The binder covered a largely hydrophobic surface on the glucose-specific EIIA component of the Bacillus anthracis phosphotransferase system (PTS). Phenylalanine, methionine, leucine and valine side chains formed this patch, with a pair of histidines beside them and acidic residues around the rim.

Target sequence: MFKKLFGLGSKTNEETIVAPLTGAVKNIEEVPDPVFAGRMMGDGVAIDPTEGVVVSPVDGEIVQLFHTKHAIGIKAKNGTEILIHVGLETVKMEGEGFEAHVSEGQAVKAGDKLISFDLELIREKAKSTITPIVITNTDAAESIKTTVGVTATKGSTEVMKVTMK

The starting design was a helical minibinder of 72 residues: MKLLEKFLKLFKKEAKTRFHPREQILIAYDYGLITAEEIQSPKFKKLVKALLASGRDNFTVEEFLKLVEKLR

Predicted complex (target, then binder):
């Protein structure tokens, strides 16, 4: 991929994705849900969080906030579409323990707080705290590079790099 | 049924913000309208591949479920 838009010499087709949660970064295949682990939702990583805060992984726009606030979609400047699904089967909590700090259509910067959640309540009422972070428009990507097996700090640790076609 | 009725209340809101067929799949899966077995089936994988290749990104969950029903 060698496209340079508008002759600026920047990597406008490349997006660096920082961890949206603090915790252990796992391969998506380690998610205890065959739909996520089988990459039916896209390619990515998962984080086993130690804190109840989701921050934006990119500069971009909030394109979807689930009614129950357990999942959020963000579109990056290069067109990368990112879905963050807090925990597994957390939709069954019907929004209990989740608080949104942004609205759909809102512009965000990497590190901006998006969702606060009660981590212990998820452990009590849901299947898992493991949180998939997936690129849903993989068909538009030339490459997706992931970094797993590290402990990430939200808003700081690079976990993915996506180059768009 | 009550699950479908509850979903239809949520459907109107969610459909306005979706860009990609995979978001449709997640909503349907989260709310139990399709099963993990269905999603992993060869027929479903073929459907998803066709949807991704089409470039269509304004799919409603209702339209998606109609396509899934044809696979059943």
């Amino acid at each position: 991929m060698f496209k340079k838009l508008f002759g600026l010499g920047s990597k406008t087709n490349e997006e660096t994705i920082v961890a949206p949660l603090t915790g252990a970064v796992k391969n998506i295949e380690e998610v205890p849900d065959p739909v996520f682990a089988g990459r039916m939702m896209g390619d990515g990583v998962a984080i086993d969080p130690t804190e109840g805060v989701v921050v934006s992984p990119v500069d971009g726009e909030i394109v979807q906030l689930f009614h129950t606030k357990h999942a959020i979609g963000i579109k990056a400047k290069n067109g990368t579409e990112i879905l963050i699904h807090v925990g597994l089967e957390t939709v069954k909590m019907e929004g209990e323990g989740f608080e949104a700090h942004v609205s759909e259509g809102q512009a965000v910067k990497a590190g901006d707080k998006l969702i606060s959640f009660d981590l212990e309540l998820i452990r009590e009422k849901a299947k898992s705290t493991i949180t998939p972070i997936v690129i849903t428009n993989t068909d538009a990507a030339e490459s997706i590079k992931t970094t797993v097996g590290v402990t990430a700090t939200k808003g700081s640790t690079e976990v993915m790099k996506v180059t768009m076609k | 049924m009550k699950l479908l009725e509850k979903f239809l209340k949520l459907f109107k809101k969610e459909a306005k913000t979706r860009f990609h067929p995979r978001e449709q799949i997640l909503i349907a899966y989260d709310y139990g309208l399709i099963t993990a077995e269905e999603i992993q089936s060869p027929k479903f994988k073929k459907l998803v591949k066709a949807l991704l290749a089409s470039g269509r990104d304004n799919f409603t969950v209702e339209e998606f479920l109609k396509l899934v029903e044809k696979l059943r």

All structures and effects on binding described here were predicted by computer, and none was measured in an experiment.

The binder's third helix supplied much of the starting interface. Its L26 lay against target F36, M41, F66, L83 and H85, while its R22, Y29 and D30 made hydrogen bonds nearby. Each variant applied one or two swaps to the binder and was judged against the current lead, the best design up to that point.

## Variant 1: positions 17 and 30

Together, T17->S and D30->F were predicted to be harmful. Binder position 17, in a loop, made no lasting target contact with either side chain. Binder D30 had hydrogen-bonded to target H70 and H85. The phenylalanine instead rested against target F36, F66, L83 and H85, bonding to H70 through its backbone, and the binder shifted on the surface. A small carboxylate probably suited the histidines better than a bulky ring did, although that swap was not tested alone.

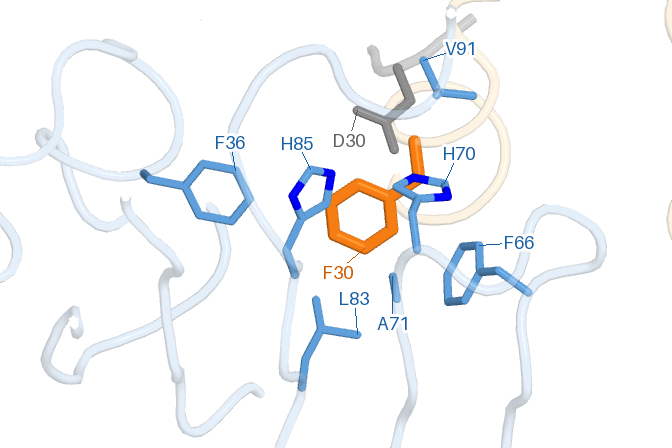
Binder swap D30->F, with the old side chain in gray, the new one in orange, and target residues including F36, F66, H70 and H85 in blue. Each close-up shows one of several predicted models, with close polar atoms joined by dashes; some don't hold up in repeat predictions, and the text doesn't count them.

## Variant 2: positions 13 and 29

The pairing of K13->R with Y29->H was predicted to be harmful. In the binder's second helix, K13 had only grazed target H67, whereas arginine bonded to the backbone of target L65 and formed a salt bridge with target E104. Binder H29 kept the tyrosine's contacts with target D33 and V35. Elsewhere, binder H20 and R22 lost some packing, which may have outweighed the new bonds. Neither swap could be blamed individually.

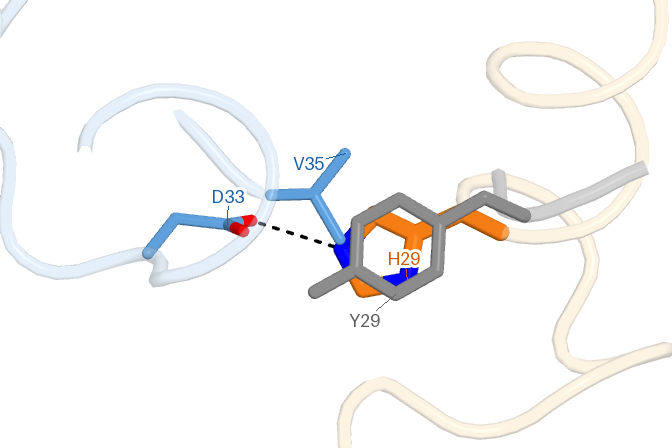
Binder swap Y29->H beside target D33 and V35.

## Variant 3: positions 22 and 29

R22->N combined with Y29->H was predicted to be very harmful. Binder R22 had hydrogen-bonded to target T138 and to the backbone of target M40 and T136, while binder Y29 had bonded to target D33. The variant could not be placed reliably on the target, so there were no new contacts to explain the result.

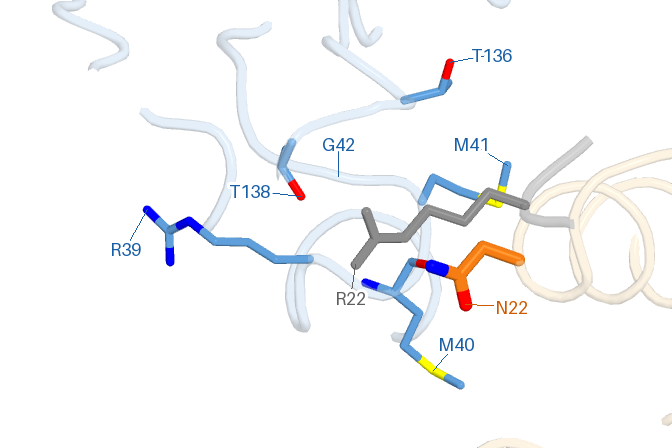
Binder swap R22->N, shown with target M40, M41, T136 and T138.

## Variant 4: positions 22 and 27

A harmful effect was predicted for R22->S with I27->Y. The serine still touched target M41 and bonded to the backbone of target T136, but gave up the arginine's other hydrogen bonds. Farther along the third helix, the tyrosine retained the isoleucine's contact with target F66 and added a bond to target Q64. Meanwhile, binder E14, Q40 and K45 lost contacts with target H67, P34 and M40, respectively, so the cost may have been spread across the interface.

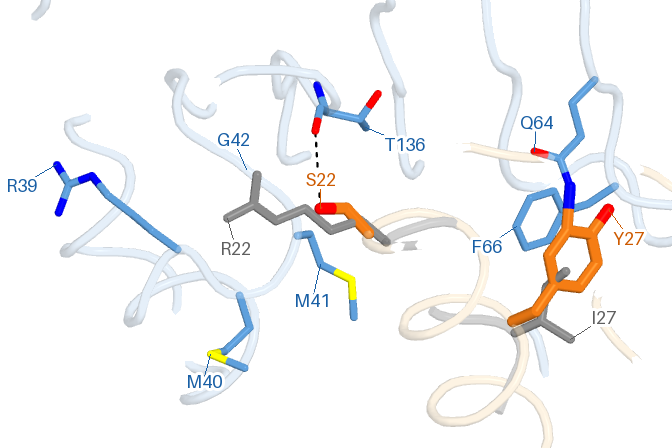
Binder swaps R22->S and I27->Y among target residues including M41, Q64, F66 and T136.

## Variant 5: positions 22 and 44

Making R22->M and F44->D together was predicted to be severely harmful. No trustworthy model of the complex emerged. Methionine cannot make arginine's side-chain hydrogen bonds, and aspartate put a charge in the fifth helix where binder F44 had leaned on target M40. Either change could have contributed. The starting design remained the current lead.

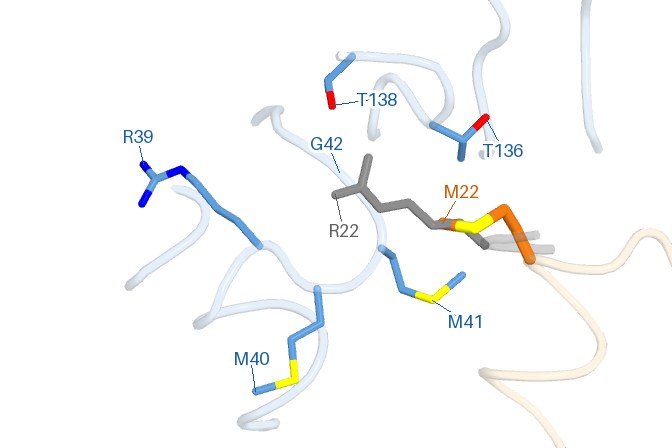
Binder swap R22->M, shown with target M40, M41, G42 and T136.

## Variant 6: positions 22 and 26

R22->N with L26->M was predicted to be helpful, and this variant became the current lead. The asparagine kept the packing against target M41 and T136, along with the bond to the latter's backbone. The methionine touched the same target residues as the leucine had, and its flexible chain may have fitted them more comfortably. The contacts alone did not explain the gain, particularly as binder Q40 and F44 lost packing. Since R22->N had also appeared in variant 3, the accompanying swap evidently mattered.

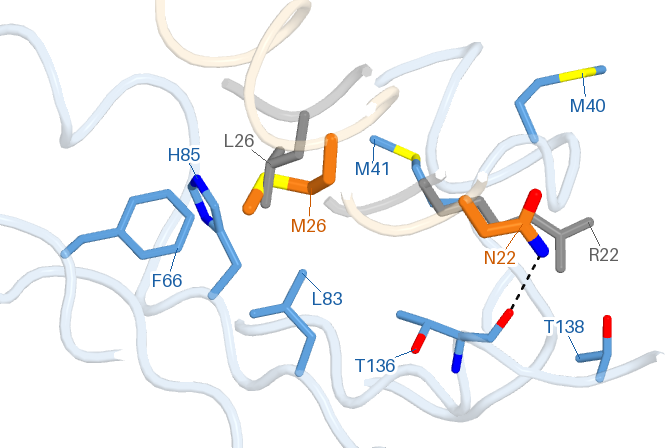
Binder swaps R22->N and L26->M with target residues including M41, F66, L83, H85 and T136.

## Variant 7: positions 11 and 40

The swaps F11->N and Q40->L were predicted to be very helpful, and both were carried forward. In a binder loop, F11 had simply rested on target H67, and asparagine added a hydrogen bond to that contact. In the fourth helix, binder Q40 had been only brushing target P34, while leucine settled against the proline's nonpolar ring.

Binder K13 also gained a bond to the backbone of target L65, and binder E14 gained contacts with target F66 and H67, although binder M26 lost touch with target F36. Better matched chemistry at two separate sites plausibly drove the gain, but each swap's share was unknown.

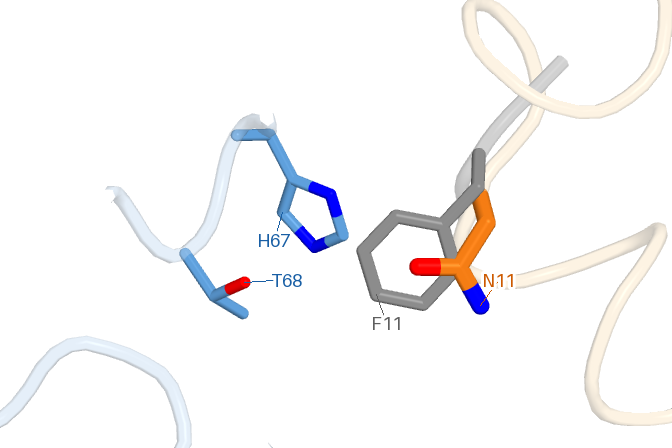
Binder swap F11->N next to target H67 and T68.

## Variant 8: position 59

On its own, F59->Y was predicted to be harmless, with no real gain, and it was not kept. Neither ring at this binder loop position made steady contact with the target. Packing of binder K13 on target E104 and of binder L52 on target D139 disappeared without evident cost.

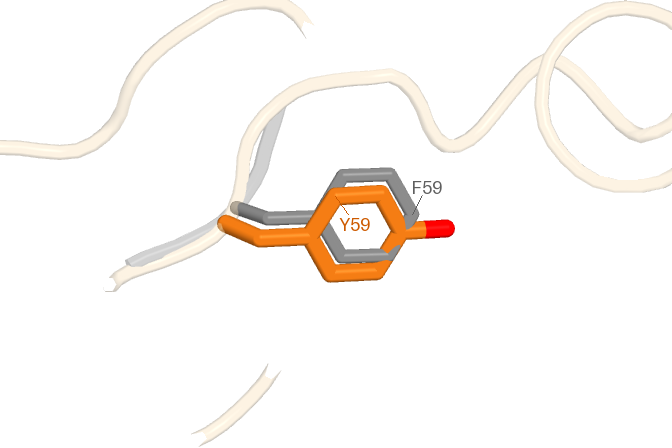
Binder swap F59->Y, with no target residue near enough to be drawn.

## Variant 9: positions 23 and 31

A slightly helpful effect was predicted for E23->V plus Y31->F, enough to make this the current lead. Both positions lay in the third helix. Binder E23 had held its negative charge near target E81, and valine removed that likely repulsion while still touching target T136. Binder F31 packed against target V91 as the tyrosine had, suggesting that the hydroxyl was dispensable. Charge relief was a reasonable explanation, though not an isolated one.

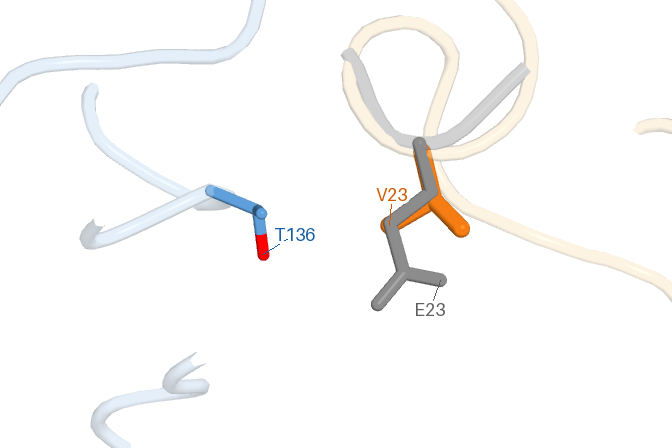
Binder swap E23->V beside target T136.

## Variant 10: positions 23 and 27

Enlarging two side chains through V23->L and I27->F was predicted to be harmful. The leucine contacted target L83 in place of T136, and the phenylalanine stayed on target F66. Binder M26 and F31 gained packing, but binder K13 lost its bond to the backbone of target L65 and its packing on target E104, and binder E14 came off target F66. Extra bulk in the middle may have disturbed the edge of the interface.

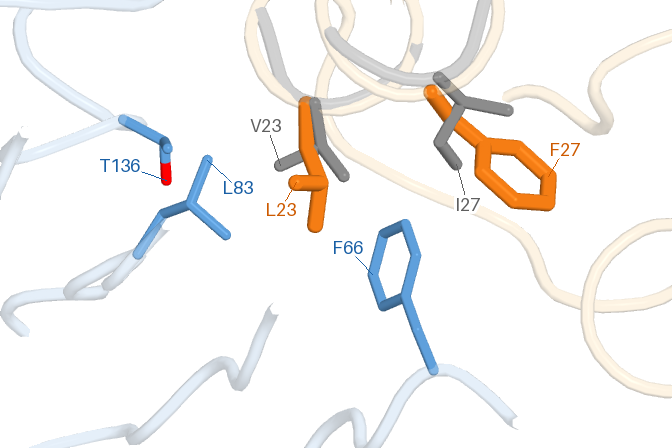
Binder swaps V23->L and I27->F with target F66, L83 and T136.

## Variant 11: position 11

N11->T came out as harmless in the prediction, about level with the current lead, which stayed in place. Threonine touched target H67 without the asparagine's hydrogen bond. The backbone of binder K9 bonded to that histidine instead, and binder L8 reached target K92 and E94, while binder K13 lost contacts. These gains and losses appeared to cancel.

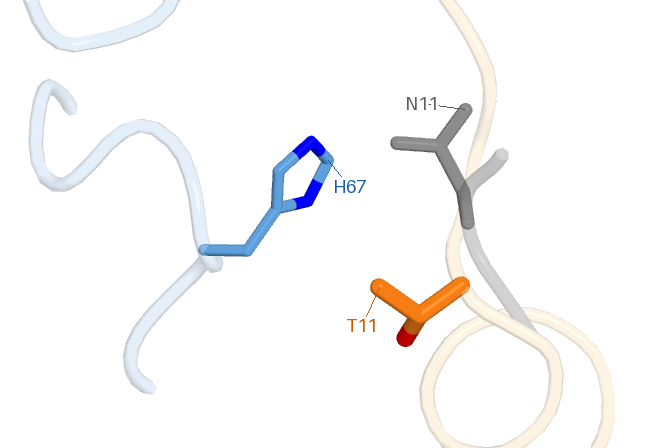
Binder swap N11->T beside target H67.

## Variant 12: position 29

Tried alone, Y29->H was predicted to be helpful, and it joined the current lead. Like the tyrosine, histidine hydrogen-bonded to target D33 and packed against target D33, V35 and M41. Binder L40 gained contact with target M40, perhaps because the smaller ring allowed a closer fit, while binder K13 lost packing on target E104. The same swap had been part of variants 2 and 3, a reminder that a pair's result need not hold for one member in a different background.

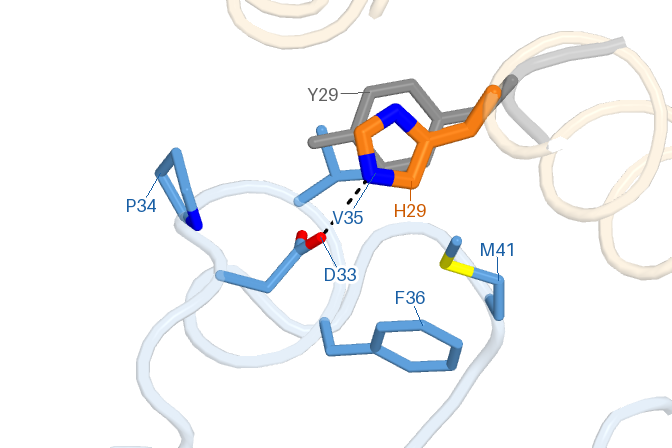
Binder swap Y29->H among target residues including D33, V35 and M41.

## Variant 13: positions 13 and 52

The conservative swaps K13->R and L52->I were predicted to be harmful. Arginine preserved the salt bridge with target E104 but lost the lysine's bond to the backbone of target L65. In the fifth helix, isoleucine touched target D139 just as leucine had. Both variants containing K13->R fared worse, which cast suspicion on it. However, it was never tested alone, and in variant 2 it had made that backbone bond.

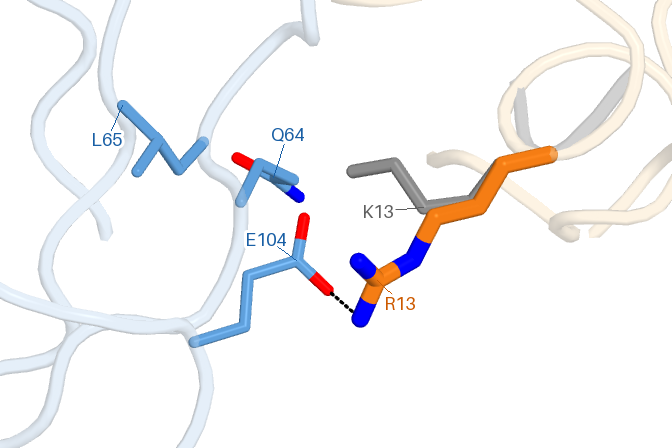
Binder swap K13->R near target Q64, L65 and E104.

## Variant 14: positions 65 and 71

For L65->M and L71->I, in the binder's sixth helix, the predicted effect was harmless but of no benefit, and neither was retained. These positions had no persistent target contact before or after, consistent with the unchanged outcome. Binder D57 no longer sat close to the like charge of target D139, but this brought no apparent advantage.

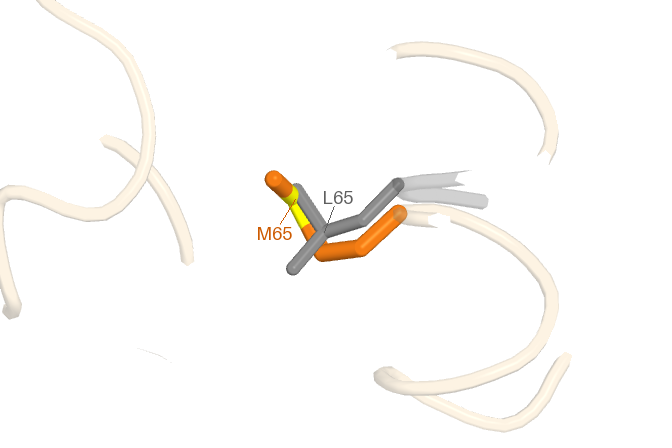
Binder swap L65->M, with no target residue close enough to appear.

## Variant 15: positions 25 and 29

I25->L together with H29->N was predicted to be harmful. Binder I25, in the third helix, had touched both target M40 and M41, whereas leucine reached only M40. The asparagine kept the hydrogen bond to target D33 but no longer packed against it. Binder H20 and F44 also lost contacts, and a new salt bridge between binder R56 and target D139 did not compensate. Looser packing was a likely cause, from either swap or both.

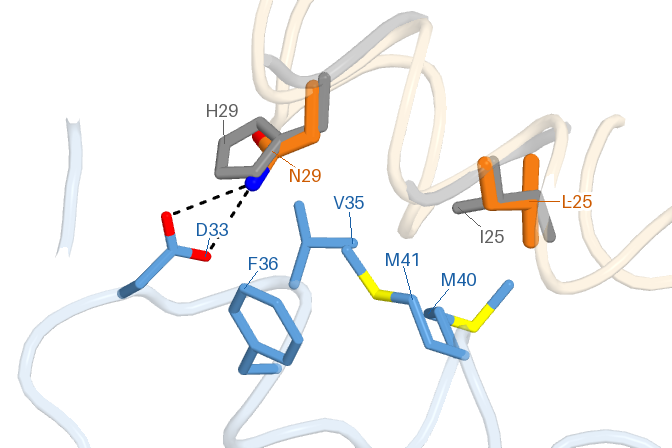
Binder swaps H29->N and I25->L with target D33, V35, F36, M40 and M41.

## The final design and what the target favored

The best design overall was variant 12, which carried F11->N, R22->N, E23->V, L26->M, Y29->H, Y31->F and Q40->L. It was predicted to bind far better than the starting design, and its interface was modelled with confidence.

Final sequence: MKLLEKFLKLNKKEAKTRFHPNVQIMIAHDFGLITAEEILSPKFKKLVKALLASGRDNFTVEEFLKLVEKLR

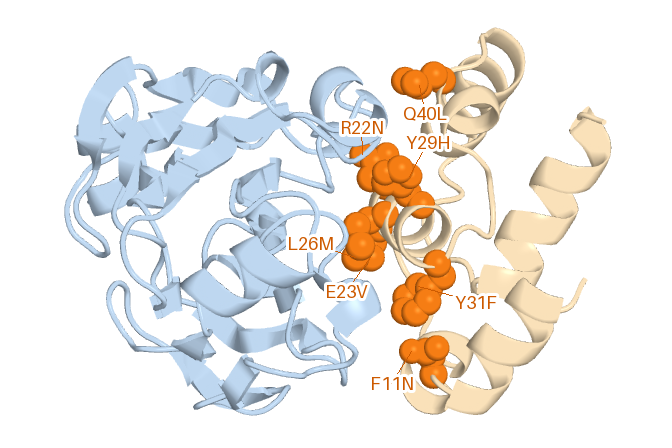
The whole final complex, with the target in pale blue, the binder in pale orange, and side chains that differ from the start as orange spheres.

The predictions favored an interface carried by the binder's third helix, with moderately sized nonpolar side chains at its center. Binder M26 lay among target M41, F66, L83 and H85, flanked by binder V23, I25 and I27, with binder F31 on target V91. Compact polar groups completed this face: binder D30 for target H70 and H85, binder H29 for target D33, and binder N22 for the backbone of target T136, the last favored only in designs that also had binder M26.

Around that center, the predictions favored a nonpolar residue such as leucine at binder position 40, against target P34 and M40, with binder I39 and F44 also covering that methionine. Near target H67, they favored a small polar residue at binder position 11, either asparagine or threonine, alongside binder K13 and E14.

They disfavored variants with aromatic rings at binder positions 27 or 30, arginine at 13, aspartate at 44, or leucine at 25 paired with asparagine at 29, and leaned slightly against an acid at 23, near target E81. Because these warnings all came from paired swaps, each is best read as a tendency that may depend on the surrounding sequence.